# Mutating a nanobody against a COQ10 START domain protein

The target is a coenzyme Q-binding protein COQ10 START domain-containing protein from Actinokineospora.

Target sequence: MCHYSHTATAAVPADEVFAYLADVRHLPEFFPRMVSAEPVGEQPSGNREVAIETDVDGERVAAKAWVLVDPETRSLRWGADGPNDYHGCLQVTDIGAGECSIEVSLHTARTDDPDVQSGIEMTVAQLTQAVAAA

Starting nanobody, numbered sequentially along the chain: QVQLVESGGGLVQAGGSLRLSCAASGSLFSSKDMGWYRQAPGKQRELVAAISVDRRTDYADSVKGRFTISRDNAKNTVYLQMNSLKPGDTAVYYCNLDYADAFAEIEYWGQGTQVTVSS

A model of the two together, with the target as the first chain:
Amino acid sequence: MCHYSHTATAAVPADEVFAYLADVRHLPEFFPRMVSAEPVGEQPSGNREVAIETDVDGERVAAKAWVLVDPETRSLRWGADGPNDYHGCLQVTDIGAGECSIEVSLHTARTDDPDVQSGIEMTVAQLTQAVAAA
Amino acid sequence: QVQLVESGGGLVQAGGSLRLSCAASGSLFSSKDMGWYRQAPGKQRELVAAISVDRRTDYADSVKGRFTISRDNAKNTVYLQMNSLKPGDTAVYYCNLDYADAFAEIEYWGQGTQVTVSS
Repeated sequence: MCHYSHTATAAVPADEVFAYLADVRHLPEFFPRMVSAEPVGEQPSGNREVAIETDVDGERVAAKAWVLVDPETRSLRWGADGPNDYHGCLQVTDIGAGECSIEVSLHTARTDDPDVQSGIEMTVAQLTQAVAAA
Repeated sequence: QVQLVESGGGLVQAGGSLRLSCAASGSLFSSKDMGWYRQAPGKQRELVAAISVDRRTDYADSVKGRFTISRDNAKNTVYLQMNSLKPGDTAVYYCNLDYADAFAEIEYWGQGTQVTVSS
């Protein structure tokens, strides 16, 4: 069972980071390789279904993910309904002085280590940059 | 799109051998990890063997030393050599191509091929 994580700080208030990441229209701007994201439904659990396209080695590939935005914890959770228990969490924590901590974690029973770890590191960096520019 | 087609299943006597093949269509095979899963009636689908692009392998404990996974990237084919088969190996065997990154898991599955091991 594999767990991946990355944490960084940003000189941006936590609520501003969370407001940005909670909007599905922004997901392709900070998740690497993601070309498009579109809400397509809702699961019985209340999680949103999002259809995505991602660029894998020059080939555009379609996938579907469930997504849960939780404003009480300032978290974004996502995953797939396959046998590998694939899911991730991005959490924003206020650390004072107009700064926040951004942690991305991801869990899967089956690993693709280079693309998962590098992807979460790039996601945090791109999110931080996108919010700072706004 | 990726399609996966398994072949090579069948009925075999305990102690026998079978070789499963999985032919993949599409351009992703040579860059992605492949695996074999199995599902017996009333049980959850379980990983049997996995092979990375670099041909690193991983096996379920129940099949170590008896099963060998291999891949031929030029033919877009992954193989499972099954030796010393036991009745407990009876299941439908599925080929899988799996990719994951920071947001998505993309899985392709074959239709499955039945393996039946008689005592």

All structures and outcomes here are computed predictions, and none has been tested experimentally.

## Step 1: L28->R + Y99->D + Y108->L

Q: The binder's L28 (CDR1) rests on target V56, Y99 (CDR3) lies against V56 and D115, and Y108 (CDR3) grazes V61. What happens when all three change?

A: Predicted binding is far weaker, with no reliable pose, so the starting design remains the baseline. Putting charges against the nonpolar V56 may be costly, but no mutation can be singled out.

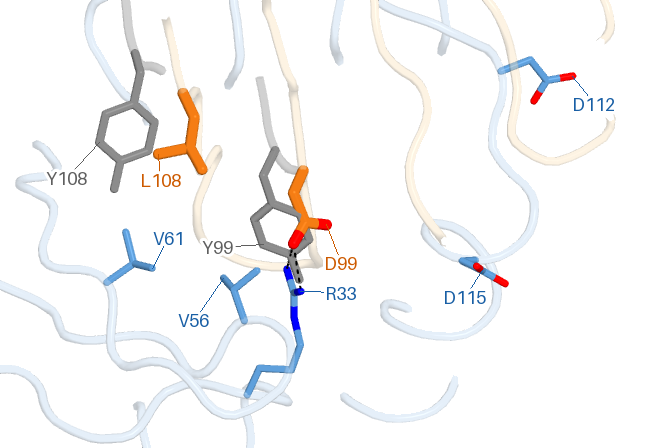
Y99->D + Y108->L near target V56, V61 and D115, with old side chains gray, new ones orange and target residues blue. Each close-up shows one of several predicted models, with close polar atoms joined by dashes; a bond that most other predictions lack is treated as absent in the text.

## Step 2: S27->K + D101->E + I106->W

Q: The binder's S27 (CDR1) hydrogen-bonds to target E59. In CDR3, D101 bonds to target Y86 through its backbone, and I106 sits against V61 and A63. Is there room for larger residues?

A: The trio is predicted to impair binding severely. No dependable pose emerges to explain why, though tryptophan may be too bulky for the isoleucine's place.

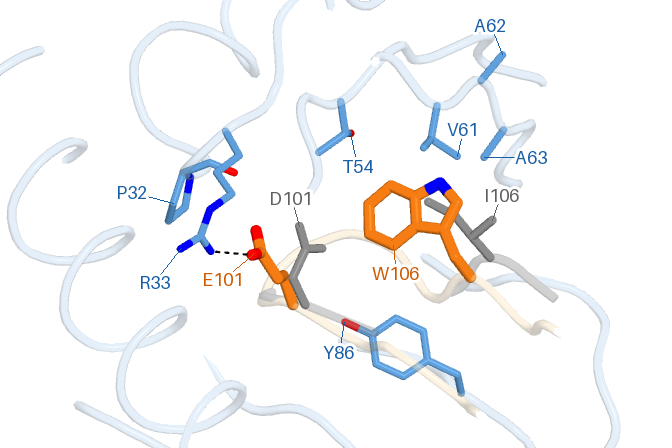
D101->E + I106->W beside target R33, V61, A63 and Y86.

## Step 3: G35->L + Y99->R

Q: The binder's G35 (CDR1) just reaches target R110, while Y99 covers V56 and D115. How do leucine and arginine fare?

A: They come out far behind in the prediction, again without a settled pose. Leucine could crowd the nanobody's own fold, or arginine could suit V56 poorly.

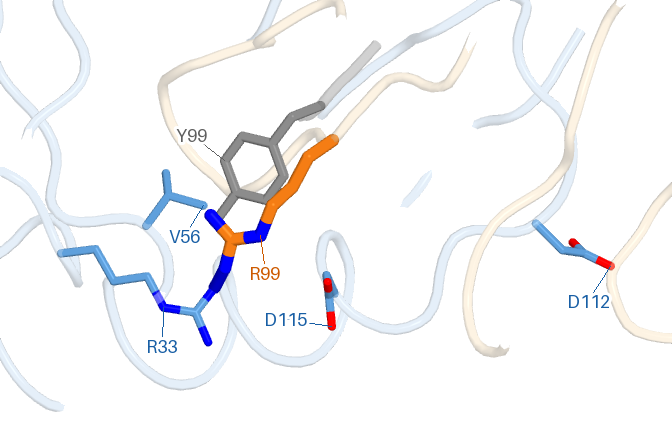
Y99->R near target R33, V56, D112 and D115.

## Step 4: V53->R

Q: The binder's V53 (CDR2) has no lasting contact with the target. What does a long, positive side chain do here?

A: Predicted affinity increases, and this becomes the baseline. R53 forms a salt bridge with target D113. Arginine probably supplies both the reach and the charge to engage this acidic loop.

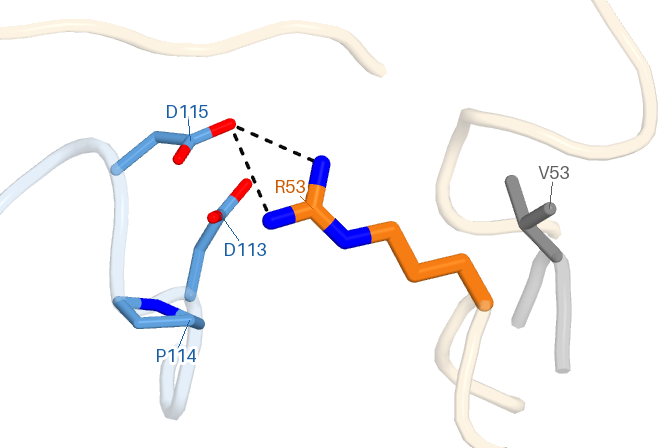
V53->R beside target D113, P114 and D115.

## Step 5: R53->Y

Q: The binder's R53 now pairs with target D113. Can tyrosine stand in?

A: The variant is predicted to bind more weakly, so arginine stays. Y53 finds no stable partner, suggesting that size without charge is not enough.

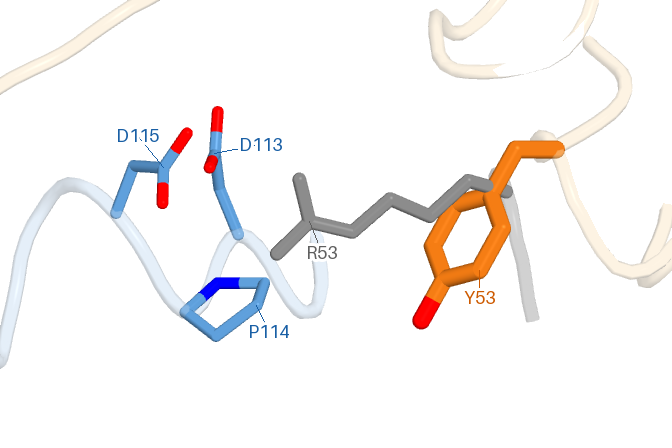
R53->Y beside target D113, P114 and D115.

## Step 6: S52->T + D98->V

Q: The binder's S52 (CDR2) makes no consistent contact, and D98 (CDR3) lies against target R110. What do two branched side chains change?

A: Predicted binding is about the same, and neither is kept. T52 brushes target T111, while V98 still rests on R110. The charge at 98 appears dispensable.

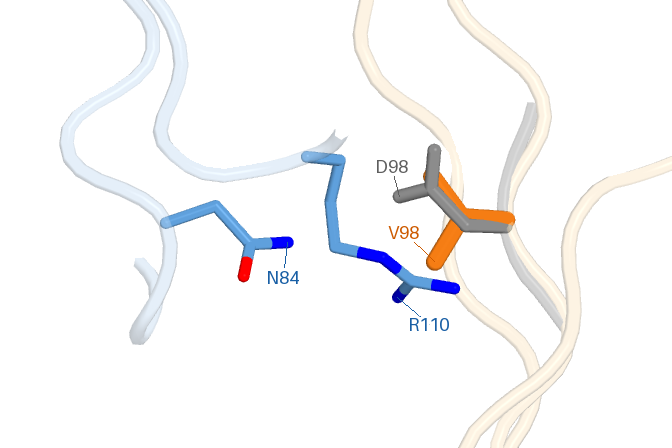
D98->V near target N84 and R110.

## Step 7: D33->Q + S52->T + E107->L

Q: The binder's D33 (CDR1) sits near the like-charged target D113, and S52 has no steady partner. E107 (CDR3) lies on target P83 and hydrogen-bonds to N84. What follows from replacing all three?

A: The set is predicted to improve binding and becomes the baseline. Q33 lies against target R110 and T111 and bonds to the T111 backbone. T52 also meets T111, and L107 keeps the P83 contact without the N84 bond. Less charge repulsion and a nonpolar partner for proline could both help, but their shares are unknown.

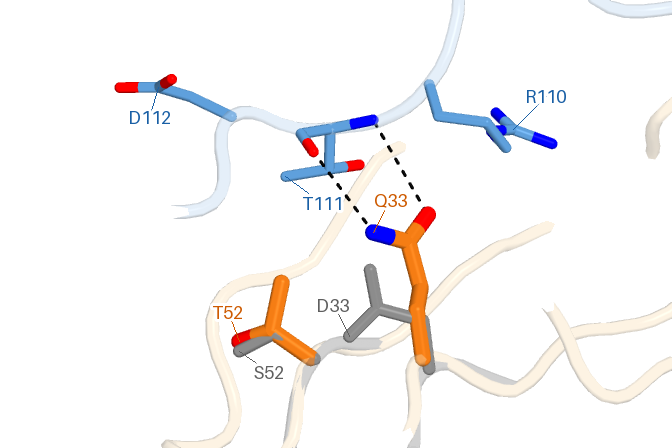
D33->Q + S52->T beside target R110, T111 and D112.

## Step 8: S27->W + E105->S + I106->W

Q: The binder's S27 bonds to target E59. In CDR3, E105 bonds to target N84 and leans on N84 and Y86, while I106 contacts V61 and A63. How does this combination do?

A: Predicted affinity decreases sharply, and the baseline stands. W27 lies on target V56 and E59, and W106 extends to I52 and T54. However, S105 retains only Y86, and binder K32 loses its salt bridge to target D57. The added bulk may not make up for the lost polar bonds.

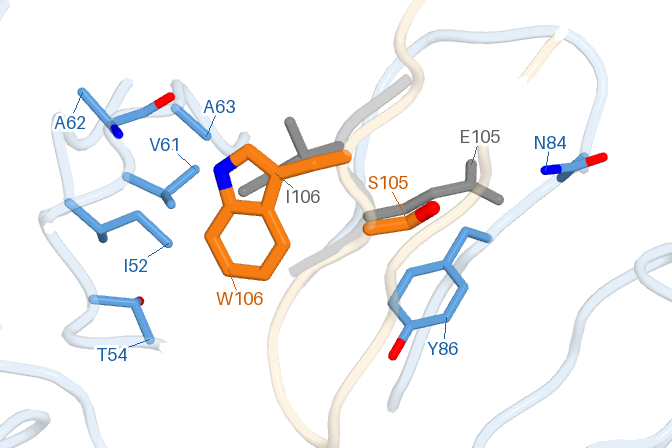
I106->W + E105->S among target I52, T54, V61, A63, N84 and Y86.

## Step 9: D98->V + A100->Q

Q: In CDR3, the binder's D98 now bonds to target N84 and rests on R110, while A100 only skims Y86 and V116. What do valine and glutamine bring?

A: The pair comes out ahead in the prediction and is carried forward. Q100 fits against target Y86 and T108 and hydrogen-bonds to T108, while V98 hardly reaches N84. Binder K32 also switches from target D57 to D113. Glutamine plausibly fills space that alanine left, though it is never tested alone.

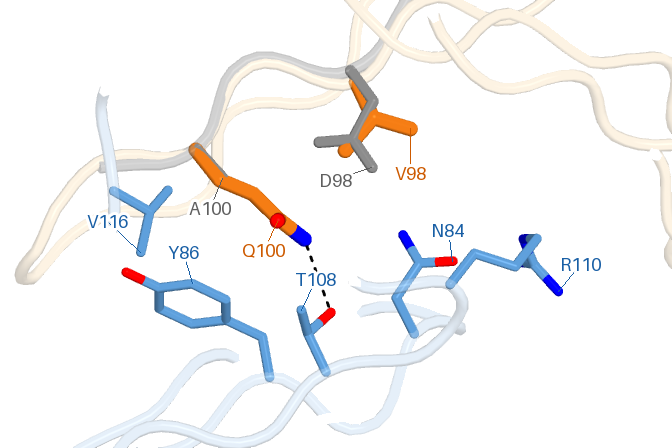
A100->Q + D98->V near target N84, Y86, T108 and R110.

## Step 10: K32->Y

Q: The binder's K32 (CDR1) forms salt bridges with target D113 and D115. What if it becomes aromatic?

A: Predicted binding is weaker, so lysine remains. Y32 makes only glancing contact with target V56 and V61. As at position 53, the acidic stretch seems to favor a positive partner.

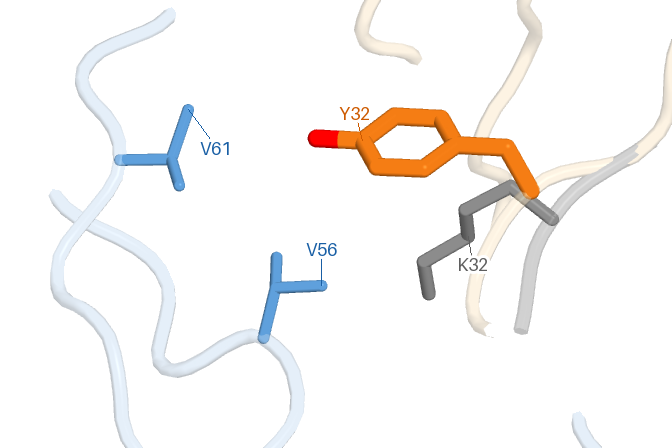
K32->Y near target V56 and V61, with the old binder overlaid on the new pose.

## Step 11: S27->Y + Y99->I + D101->R

Q: The binder's S27 now bonds to target D57, Y99 lies on T54 and V56, and D101 holds Y86 through its backbone. What is the effect of changing them together?

A: Predicted affinity is essentially unchanged, as is the baseline. Y27 rests on target V56 and D57, while I99 only grazes V56 and D113. R101 keeps the Y86 bond, reaches the D55 backbone and pairs with D115, but approaches the positive R33. Gains and losses may cancel.

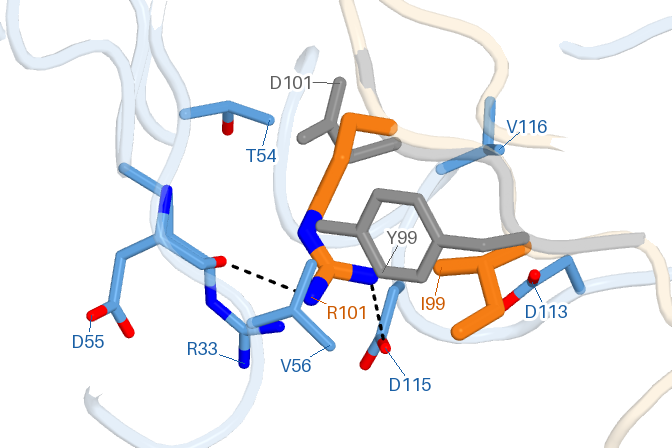
D101->R + Y99->I near target R33, D55, V56, D113 and D115.

## Step 12: D58->N + Y99->F + Y108->H

Q: The binder's D58 (CDR2) forms a salt bridge with target R110, Y99 contacts T54 and V56, and Y108 brushes V56 and V61. How do these similarly sized substitutes perform?

A: The design is predicted to bind much more weakly and is dropped. N58 merely skims target T111, F99 lies on R33 and V56, and H108 has no lasting contact. Losing the R110 salt bridge is a plausible cause, though not an isolated one.

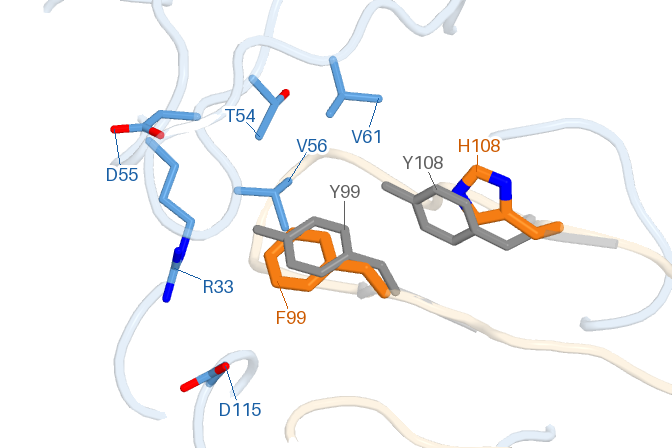
Y99->F + Y108->H near target R33, T54, V56 and V61.

## Step 13: D101->Q

Q: The binder's D101 bonds to target Y86 through its backbone. Does its side chain matter?

A: The prediction comes out about level, and aspartate stays. Q101 keeps that bond, lies against target R33 and T54, and bonds to T54 and the D55 backbone. These additions bring no clear gain, so the backbone may be what counts here.

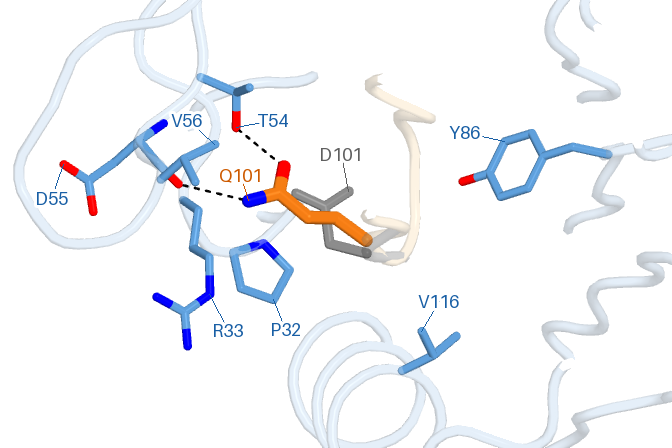
D101->Q near target R33, T54, D55 and Y86.

## Step 14: E105->M

Q: The binder's E105 hydrogen-bonds to target N84 and rests on Y86. Can a nonpolar chain of similar length do the job?

A: This single mutation is predicted to impair binding greatly and is discarded. M105 fits against target A80, N84 and Y86 but lacks the hydrogen bond. Serine also lost it in step 8, which suggests that glutamate's polar tip matters.

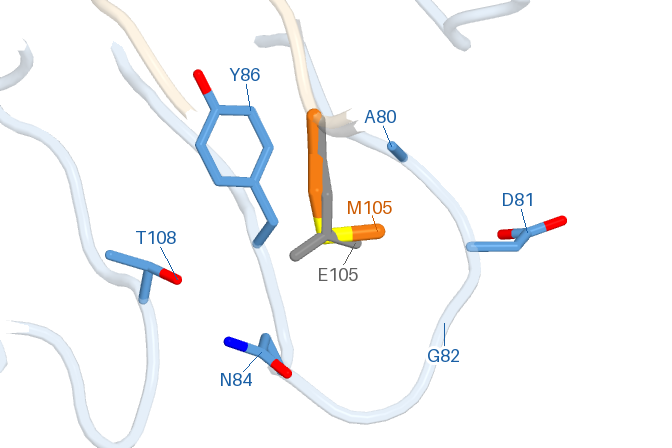
E105->M beside target A80, N84 and Y86.

## Step 15: A104->V

Q: The binder's A104 (CDR3) makes a backbone hydrogen bond to target Y86. What does a larger nonpolar residue do?

A: Predicted binding holds steady, and alanine is retained. V104 preserves the bond and adds contact with target I52, T54 and A63. There is evidently room, but the contacts do not explain why filling it gains nothing.

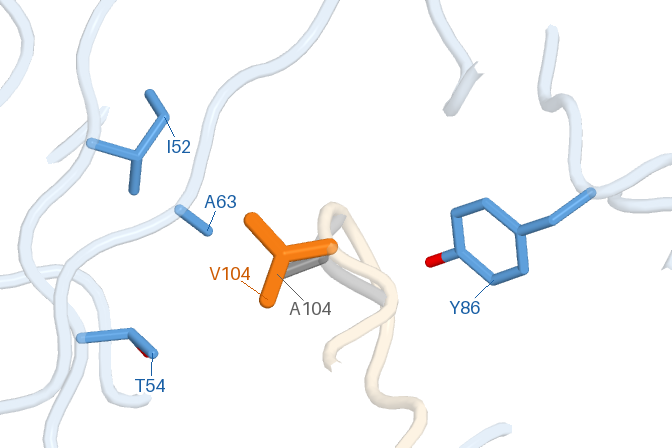
A104->V among target I52, T54, A63 and Y86.

## Step 16: D58->I + V98->L + F103->R

Q: The binder's D58 pairs with target R110, and V98 grazes N84. F103 (CDR3) nestles among target L27, F31, M34, I52, A65 and W78, its backbone bonded to Y86. How does the interface respond?

A: Predicted affinity decreases steeply and the pose shifts, so the baseline stays. I58 rests on target T111 and L98 on R110. R103 loses much of the pocket and the Y86 bond, bonding instead to T54 and the P32 and D55 backbones, near the positive R33. A charge probably suits this hydrophobic pocket poorly, although the lost D58 salt bridge may contribute.

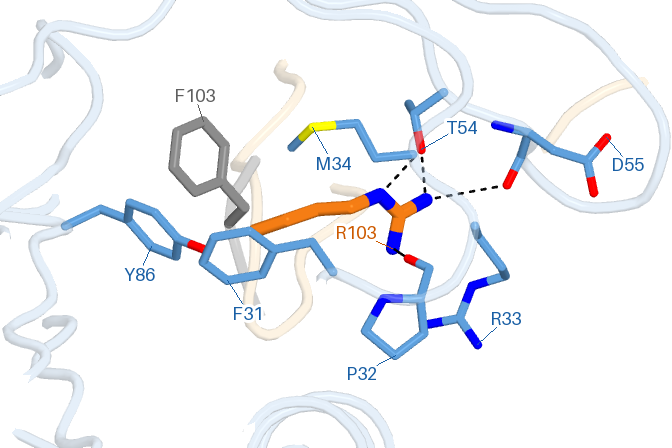
F103->R near target F31, P32, R33, M34, T54 and D55.

## Step 17: R56->G

Q: The binder's R56 (CDR2) bonds to the backbone of target T111 and forms a salt bridge with D112. What happens without its side chain?

A: Predicted binding barely moves, and the baseline keeps arginine. G56 makes no stable contact, so those bonds seem to add little, perhaps because they are exposed to water.

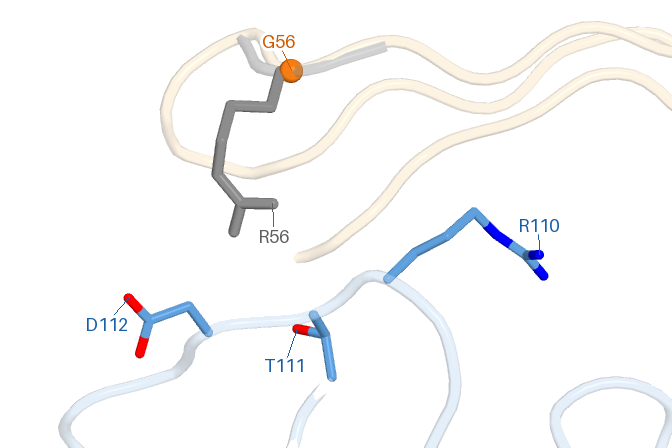
R56->G beside target R110, T111 and D112.

## The final design

The best design comes from step 9 and carries D33->Q + S52->T + V53->R + D98->V + A100->Q + E107->L. Its predicted binding is far stronger than the start's, and its interface is modelled with confidence.

Final sequence: QVQLVESGGGLVQAGGSLRLSCAASGSLFSSKQMGWYRQAPGKQRELVAAITRDRRTDYADSVKGRFTISRDNAKNTVYLQMNSLKPGDTAVYYCNLVYQDAFAEILYWGQGTQVTVSS

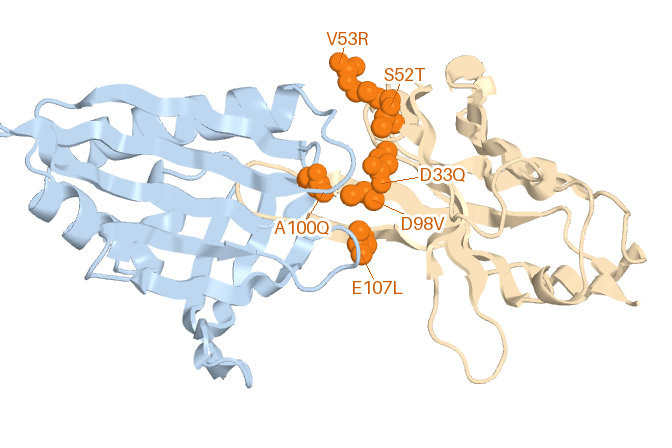
The whole final complex, with the target pale blue, the binder pale orange and side chains that differ from the start as orange spheres.

## What this target wants from a binder

The predictions favor a CDR3 that places F103 in the hydrophobic pocket around target F31, M34, I52 and W78, with backbone bonds to Y86 and W78. Beside it, binder E105 supplies a hydrogen bond to target N84, and I106 covers V61 and A63. Glutamine at binder 100, reaching target T108, and leucine at 107, on P83, both belong to favorable combinations.

For the target's acidic D112, D113 and D115, the predictions favor positive side chains at binder 32 and 53, and probably a neutral one at 33. Binder D58 appears worth keeping opposite target R110. Binder positions 56, 101 and 104 tolerate some change without predicted gain.

The predictions argue against tyrosine at binder 32 or 53 and methionine at 105. Charges at 99 or 103, tryptophan at 106 and loss of the acid at 58 also look risky, though they appear only in combinations. Extra contacts alone do not reliably strengthen predicted binding.